# Recognizing a strand edge on B9 domain-containing protein 1

An exposed β-strand edge poses a particular chemical problem. Its backbone offers hydrogen bonds that many sequences could satisfy, so a specific partner must also fit the surrounding side chains. On B9 domain-containing protein 1, such an edge lay beside a surface rich in prolines and aromatic rings.

Target sequence: MATSNPSVFLLTVNGQIEGANFPEYDNLYCKYCFVYGHDWAPTSGLEEGITQITCKGSQSSHRLIWNFPLETTFKSTNPSGWPQLVVSVYGPDVFGNDVVRGYGATHIPFNPGQSVHPP

Starting binder sequence: DLVIILEEEFDYRFPKSPHITVRPFIVAEVIAEPENEEEAERLMELIREEMRRAQEENEELQRRLQ

Folding the sequences together gives this model.
Amino acid sequence: MATSNPSVFLLTVNGQIEGANFPEYDNLYCKYCFVYGHDWAPTSGLEEGITQITCKGSQSSHRLIWNFPLETTFKSTNPSGWPQLVVSVYGPDVFGNDVVRGYGATHIPFNPGQSVHPP
Amino acid sequence: DLVIILEEEFDYRFPKSPHITVRPFIVAEVIAEPENEEEAERLMELIREEMRRAQEENEELQRRLQ
Repeated sequence: MATSNPSVFLLTVNGQIEGANFPEYDNLYCKYCFVYGHDWAPTSGLEEGITQITCKGSQSSHRLIWNFPLETTFKSTNPSGWPQLVVSVYGPDVFGNDVVRGYGATHIPFNPGQSVHPP
Repeated sequence: DLVIILEEEFDYRFPKSPHITVRPFIVAEVIAEPENEEEAERLMELIREEMRRAQEENEELQRRLQ
């Protein structure tokens, strides 16, 4: 017997790159992108972007704040290949050239045990 | 219609310095119209398994980059 037809579902990503704790560096910005499997497709929003440059609020602060919005929606028929947020952090070196100060990636957070809301 | 709303905050750990954290605040939702409760549960089970796999992958990546 044929199995069920695949259903399309959406993953909506709403949030922001809030900030970072960088003890050794200042005047930093982020580049980001989403990476996802071949059964996924973006339906709205940006797949990549660049934040503004930010600086620390005081000499004793390690905290950098961007509050850069992330608003992207994906569609898929298969959870495999779940989207990842990839972030790279850049800042000037002593010569004034931008260099990578850090990078990382993580799958978009998702806890399937949470509640389901009817519209 | 069923709307699945998941809220989670997470930190990224960067490989050059494990003391440096970039903190995105992300609320992610899954929106689907499954045909019945069985299809809804099957979708959730598939997603749950994918998230378990993804969490293991994230943790392994963090270890290798240190």

The binder was a 66-residue miniprotein. Its second strand paired with the target from Leu10 to Asn21, while its helix lay across target Phe9, Pro79, Trp82, Phe110 and Pro112. Binding was never measured, and every structure and effect described here was computed. Each trial altered the template, meaning the best design up to that point.

## Glu29Thr

The first trial introduced Glu29Thr in the binder's pairing strand, and the predicted effect was positive. Glutamate had paired with target Thr12 backbone to backbone. Threonine preserved this, and its backbone also reached the Thr12 side chain. A small, β-branched residue may have suited the strand better than a flexible acid. This design became the template.

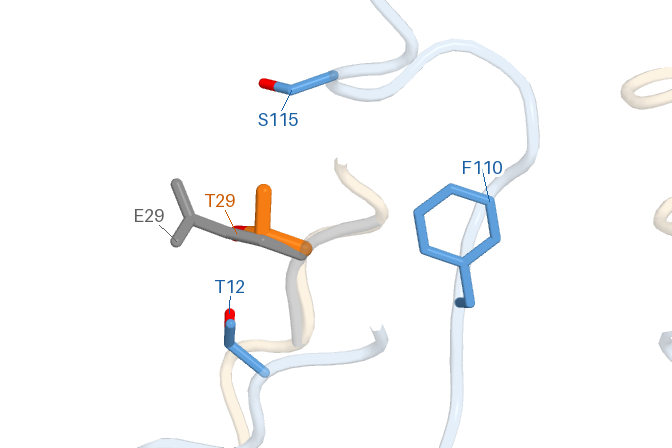
Glu29Thr near target Thr12, Phe110 and Ser115, with the old side chain gray, the new one orange and target residues blue. Dashes in these pictures mark polar contacts in a single prediction; the description keeps to bonds found in a majority of the models.

## Ile20Gly, Ala28Thr and Leu61Arg

Together, Ile20Gly, Ala28Thr and Leu61Arg were predicted to stabilize the complex. In the binder's loop, Gly20 gave up isoleucine's packing against target Phe22. In the strand, where alanine had only grazed the target, Thr28 hydrogen-bonded to the backbone of target Pro109. In the helix, Arg61 replaced an unengaged leucine and bonded to target Gln84 and the Ala105 backbone. The trial could not apportion the credit, and all three substitutions were carried forward.

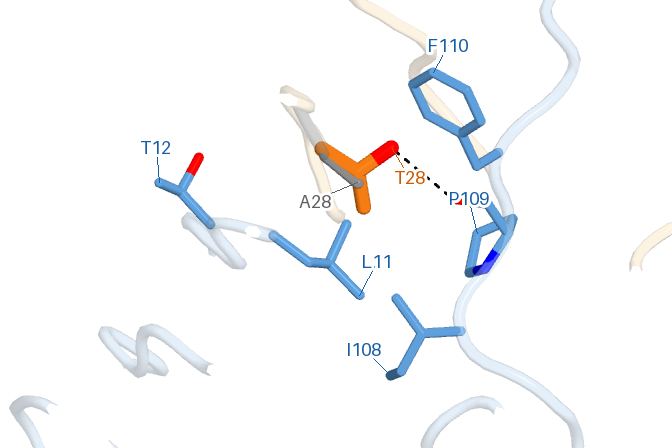
Ala28Thr with target Leu11, Thr12, Ile108, Pro109 and Phe110.

## Thr29Leu

Predicted affinity decreased with Thr29Leu. Backbone pairing with target Thr12 survived, but the additional bond to its side chain disappeared. Leucine found no packing in return, suggesting that a purely hydrocarbon side chain was a poor match for this polar neighbor. Thr29 stayed.

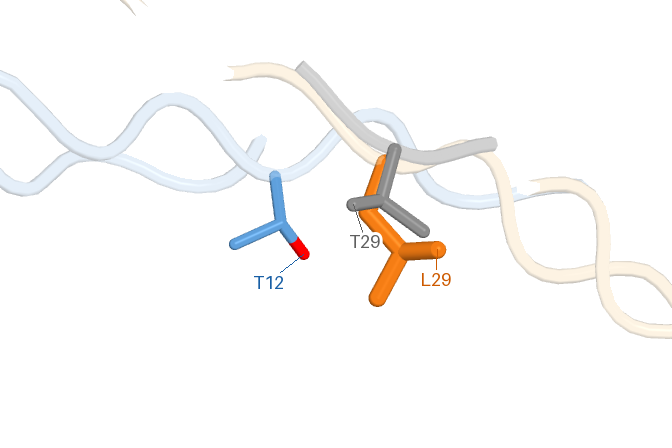
Thr29Leu opposite target Thr12.

## Arg61Glu

The charge reversal Arg61Glu left predicted affinity essentially unchanged. Glutamate, which cannot donate hydrogen bonds as arginine does, lost the links to target Gln84 and Ala105 and formed no lasting replacement. Those links therefore seemed dispensable, perhaps because water competes well at the rim of an interface. The template kept arginine.

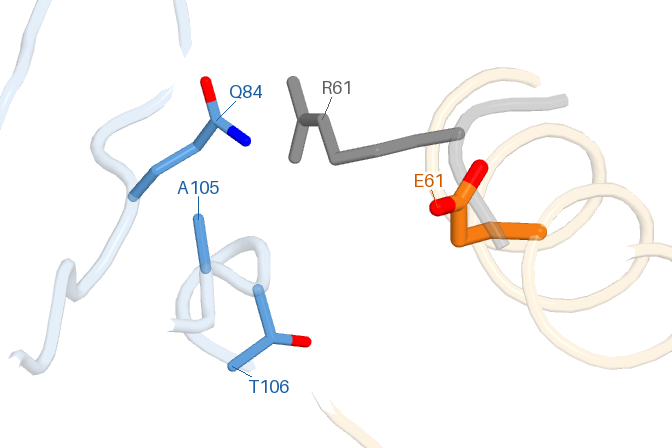
Arg61Glu beside target Gln84, Ala105 and Thr106.

## His19Leu, Thr21Ala and Ala54Asn

The combination of His19Leu, Thr21Ala and Ala54Asn had a neutral predicted effect. Binder Leu19 rested against target Phe22 and Tyr25, whereas histidine had only brushed the surface. Ala21 maintained the backbone pairing with target Asn21, and Asn54, in the helix, added a hydrogen bond to its existing contact with target His107. Gains and costs may have canceled, and none of the substitutions was kept.

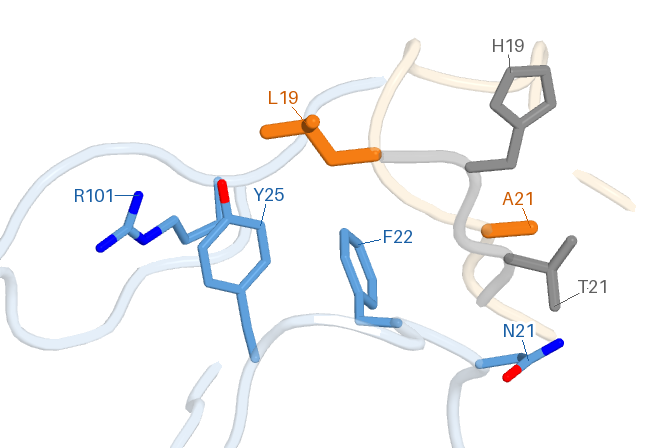
His19Leu and Thr21Ala near target Asn21, Phe22, Tyr25 and Arg101.

## Ile31Ala

Ile31Ala made little difference to predicted stability. Both residues paired with target Leu10 through the backbone, which plausibly made the larger side chain unnecessary. Binder Thr29 also lost its additional bond to target Thr12 without an evident penalty. The template was unchanged.

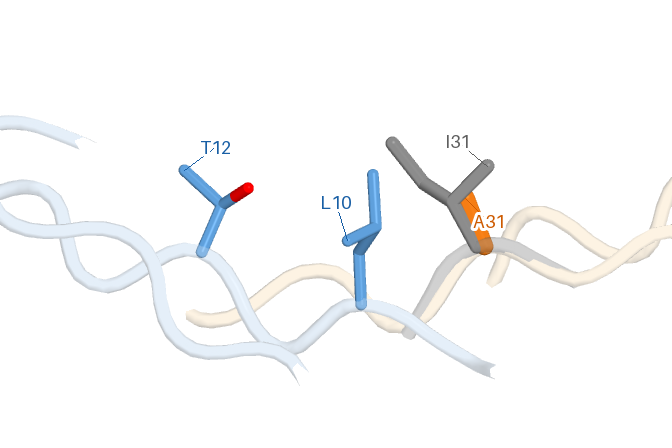
Ile31Ala with target Leu10 and Thr12.

## Phe25Pro, Thr28Ile and Arg48Glu

Phe25Pro, Thr28Ile and Arg48Glu together had a strongly negative predicted effect, and the binder could no longer be placed reliably. In the template, Phe25 had paired with target Gln16, Thr28 had bonded to target Pro109, and Arg48 had lain against target Pro112. Proline lacks the amide hydrogen used in strand pairing, isoleucine lacks a hydroxyl, and glutamate reverses arginine's charge. Any of these could have contributed, and the set was discarded.

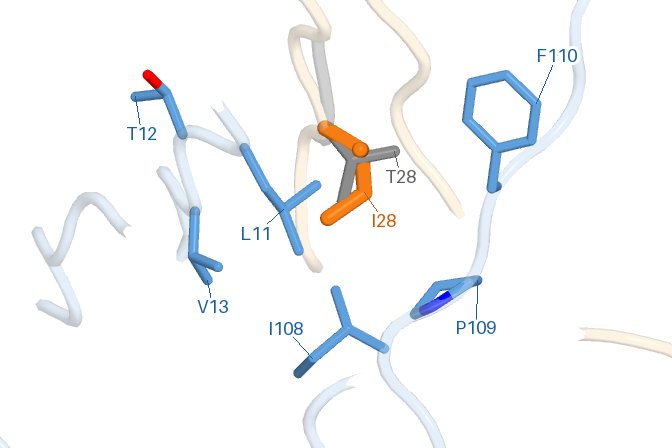
Thr28Ile among target Leu11, Thr12, Val13, Ile108, Pro109 and Phe110.

## Phe10Leu

Predicted affinity held roughly steady with Phe10Leu, in the binder's first strand. The aromatic ring had touched target Pro109, while leucine made no persistent contact. The ring apparently added little to binding, although with no gain from replacing it, Phe10 remained.

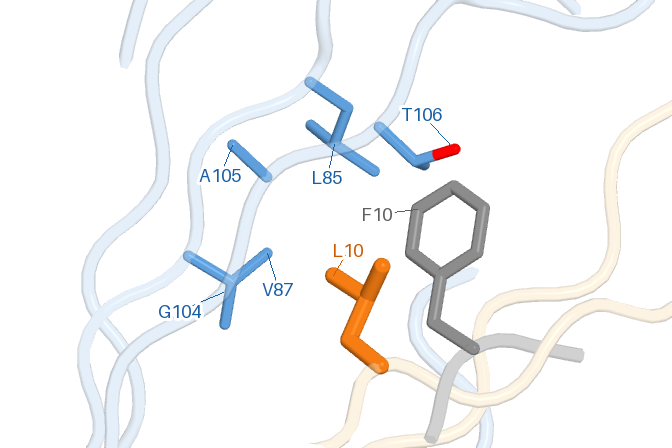
Phe10Leu near target Leu85, Val87, Gly104, Ala105 and Thr106, with the old binder superposed on the new pose.

## Leu2Tyr, Phe14Thr and Gly20Glu

The next trial combined Leu2Tyr, Phe14Thr and Gly20Glu, which were predicted to destabilize the complex. Binder position 2 made no stable contact in either form. Thr14 lost phenylalanine's light contact with target Arg101 and Gly104, while Glu20 settled against target Phe22. Removing a ring and putting a charge beside a hydrophobic residue were both possible costs, but they could not be separated. The template stood.

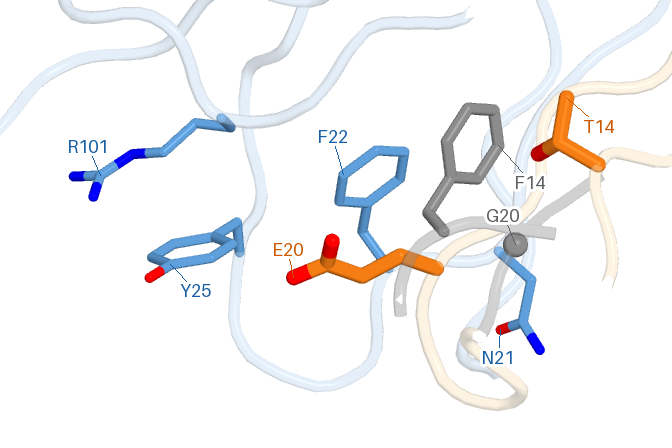
Phe14Thr and Gly20Glu near target Asn21, Phe22, Tyr25 and Arg101, with the old binder superposed on the new pose.

## Leu43Ser

Predicted affinity fell sharply with Leu43Ser. This leucine in the binder's helix had packed against target Phe9, and serine no longer engaged the target. A short, polar side chain probably left the ring poorly covered, sacrificing the benefit of burying nonpolar surface. Leucine was retained.

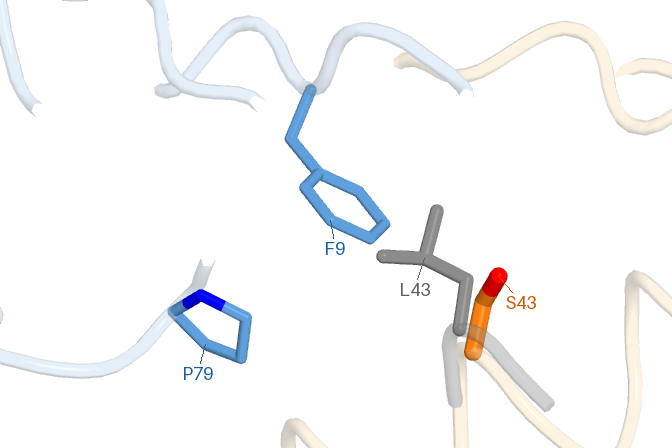
Leu43Ser with target Phe9 and Pro79.

## Leu6His

Leu6His, in the binder's first strand, increased predicted affinity. Leucine had contacted only target Phe110. Histidine lay against target Pro109, Phe110 and Asn111 and hydrogen-bonded to the Asn111 backbone. Its flat ring with polar nitrogens seemed suited to a loop offering both nonpolar surface and free peptide groups.

Elsewhere, binder Phe14 gained contact with target Val89, Thr29 lost its additional bond to target Thr12, and binder Glu9 came close to the like charge of target Glu18. His6 entered the template.

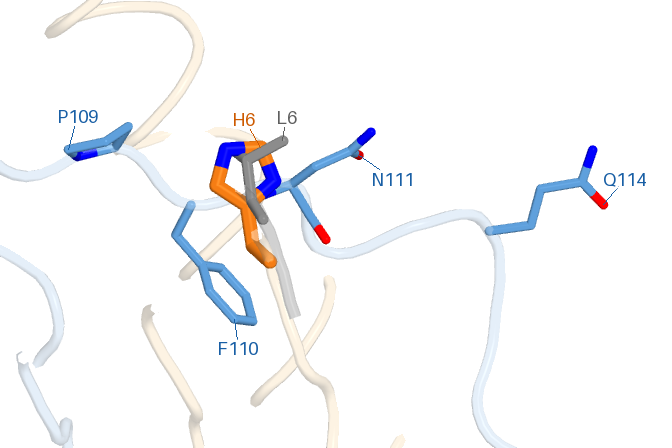
Leu6His against target Pro109, Phe110, Asn111 and Gln114.

## Val22Pro

The predicted effect of Val22Pro was negative. Valine, early in the pairing strand, had packed against target Val87, whereas proline merely skimmed target Gly19 and Ala20. Neighboring binder Thr21 lost its pairing with target Asn21, and His6 lost its bond to target Asn111. Proline's constrained backbone may have loosened this end of the strand, and valine stayed.

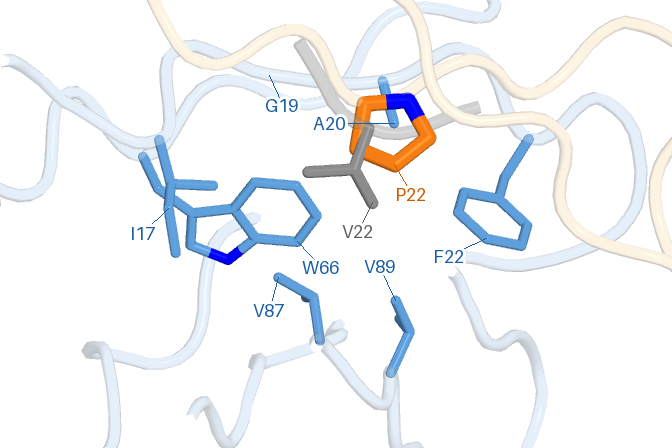
Val22Pro among target Ile17, Gly19, Ala20, Phe22, Trp66, Val87 and Val89.

## Glu50Asp

Glu50Asp was predicted to destabilize the complex severely, leaving no dependable binding pose. From the binder's helix, glutamate had stretched along target Pro79, Ser80 and Trp82, and in the starting design it also bonded to the Gly81 backbone. Aspartate has the same charge but is one methylene shorter, so reach may have mattered, as may its weaker preference for helices. The substitution was rejected.

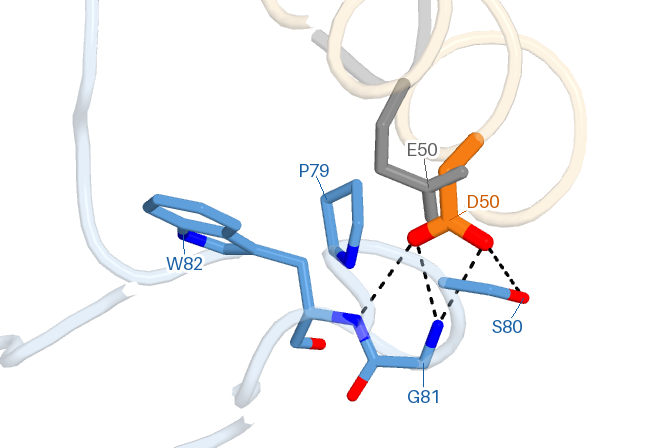
Glu50Asp at target Pro79, Ser80, Gly81 and Trp82.

## Thr29Arg

With Thr29Arg, the predicted effect was negligible. Both residues simply paired with the backbone of target Thr12. Small size was thus not essential here. Taken with glutamate and leucine, the result suggested a preference for polar, nonacidic residues, although the contacts did not fully explain it. Threonine remained.

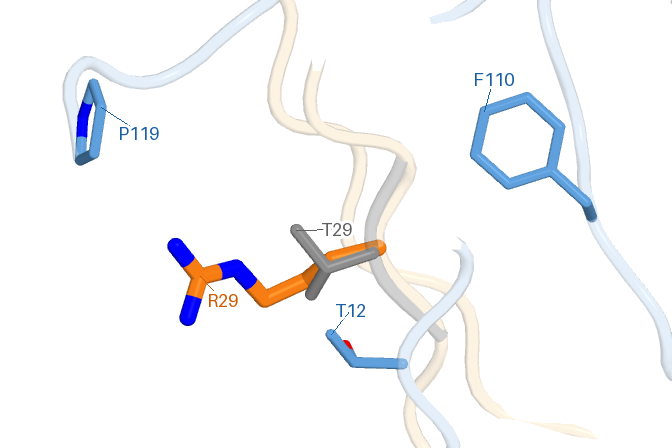
Thr29Arg near target Thr12, Phe110 and Pro119.

## Phe25Ile

Phe25Ile was predicted to stabilize the complex. Isoleucine preserved the backbone pairing with target Gln16 and added packing against target Glu18, and binder Glu9 no longer sat near that acid. A β-branched residue may have favored the strand conformation while fitting the nonpolar stem of Glu18. Ile25 was carried forward.

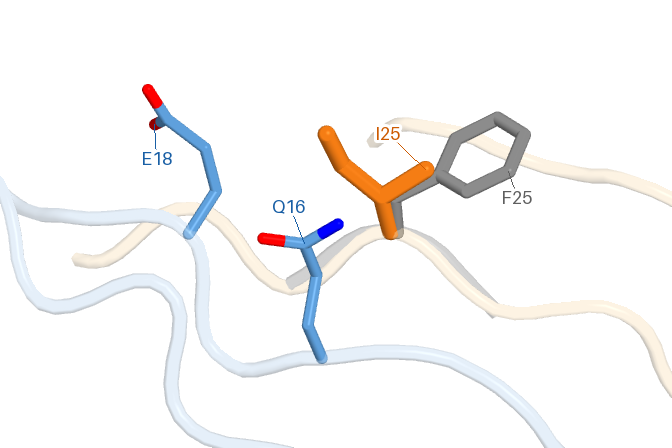
Phe25Ile beside target Gln16 and Glu18.

## Phe14Tyr

Phe14Tyr produced no clear change in predicted affinity. In this template, the binder's loop phenylalanine contacted target Phe22, Val87, Val89 and the stretch from Gly102 to Gly104. Tyrosine lay instead along target Arg101, Gly102 and Tyr103. Its hydroxyl may have steered the ring away from the most hydrophobic residues to a comparable position. Phenylalanine was kept.

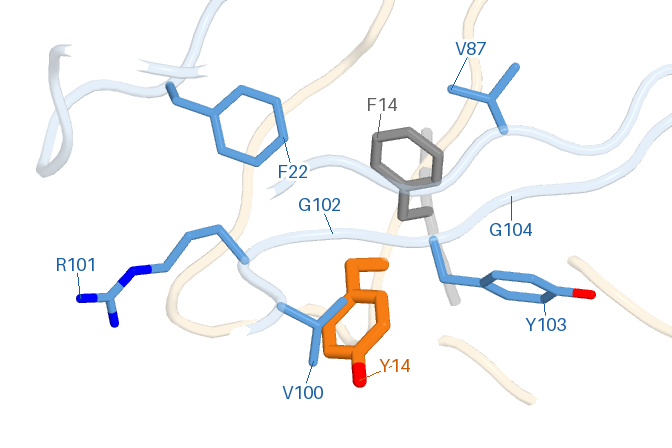
Phe14Tyr with target Phe22, Val87 and the segment from Val100 to Gly104.

## Pro24Leu

Pro24Leu increased predicted affinity. Proline, in the pairing strand, had touched target Leu85, and leucine reached both Leu85 and Ile17. Binder Thr28 also gained packing against target Leu11, Ile108 and Phe110, although Phe10 lost contact with target Pro109 and Asn58 lost a bond to target Thr106. Leucine probably filled the hydrophobic space better while freeing the backbone from proline's constraint. It was adopted.

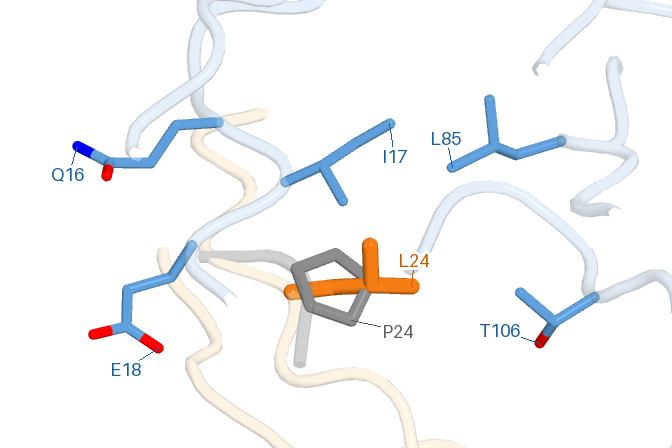
Pro24Leu among target Gln16, Ile17, Glu18, Leu85 and Thr106.

## The resulting design

This last template was the best overall, carrying Leu6His, Ile20Gly, Pro24Leu, Phe25Ile, Ala28Thr, Glu29Thr and Leu61Arg. Its predicted affinity was far above that of the starting binder, and its interface was modelled with confidence.

Final binder sequence: DLVIIHEEEFDYRFPKSPHGTVRLIIVTTVIAEPENEEEAERLMELIREEMRRAQEENEERQRRLQ

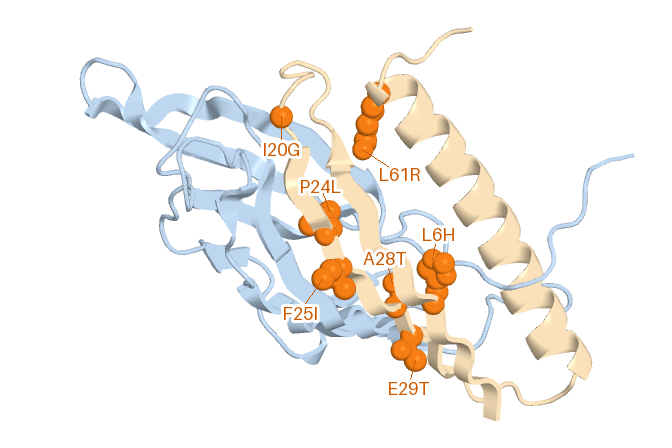
The final complex, with the target pale blue, the binder pale orange and the substituted side chains as orange spheres.

## What the target asks of a binder

The predictions favored an unbroken binder strand, from position 21 to 31, paired with the target's edge. Along it, they favored valine at 22, leucine at 24 facing target Ile17 and Leu85, isoleucine at 25, and a polar, nonacidic residue at 29. Thr28 bonded to the target's Pro109 backbone, but was never tested alone.

Beside the strand, the preferred binder had hydrophobic Leu43 against target Phe9, full-length Glu50 along the target loop from Pro79 to Trp82, and His6 at the loop from Pro109 to Asn111. Either aromatic residue tried at 14 served. Binder Ile47 and Met51 covered target Trp82 and Phe110, though neither was varied, while positions 10, 31 and 61 tolerated the replacements tried.

The predictions argued against proline within the pairing strand, leucine at 29, a small polar residue at 43 and a shortened acid at 50.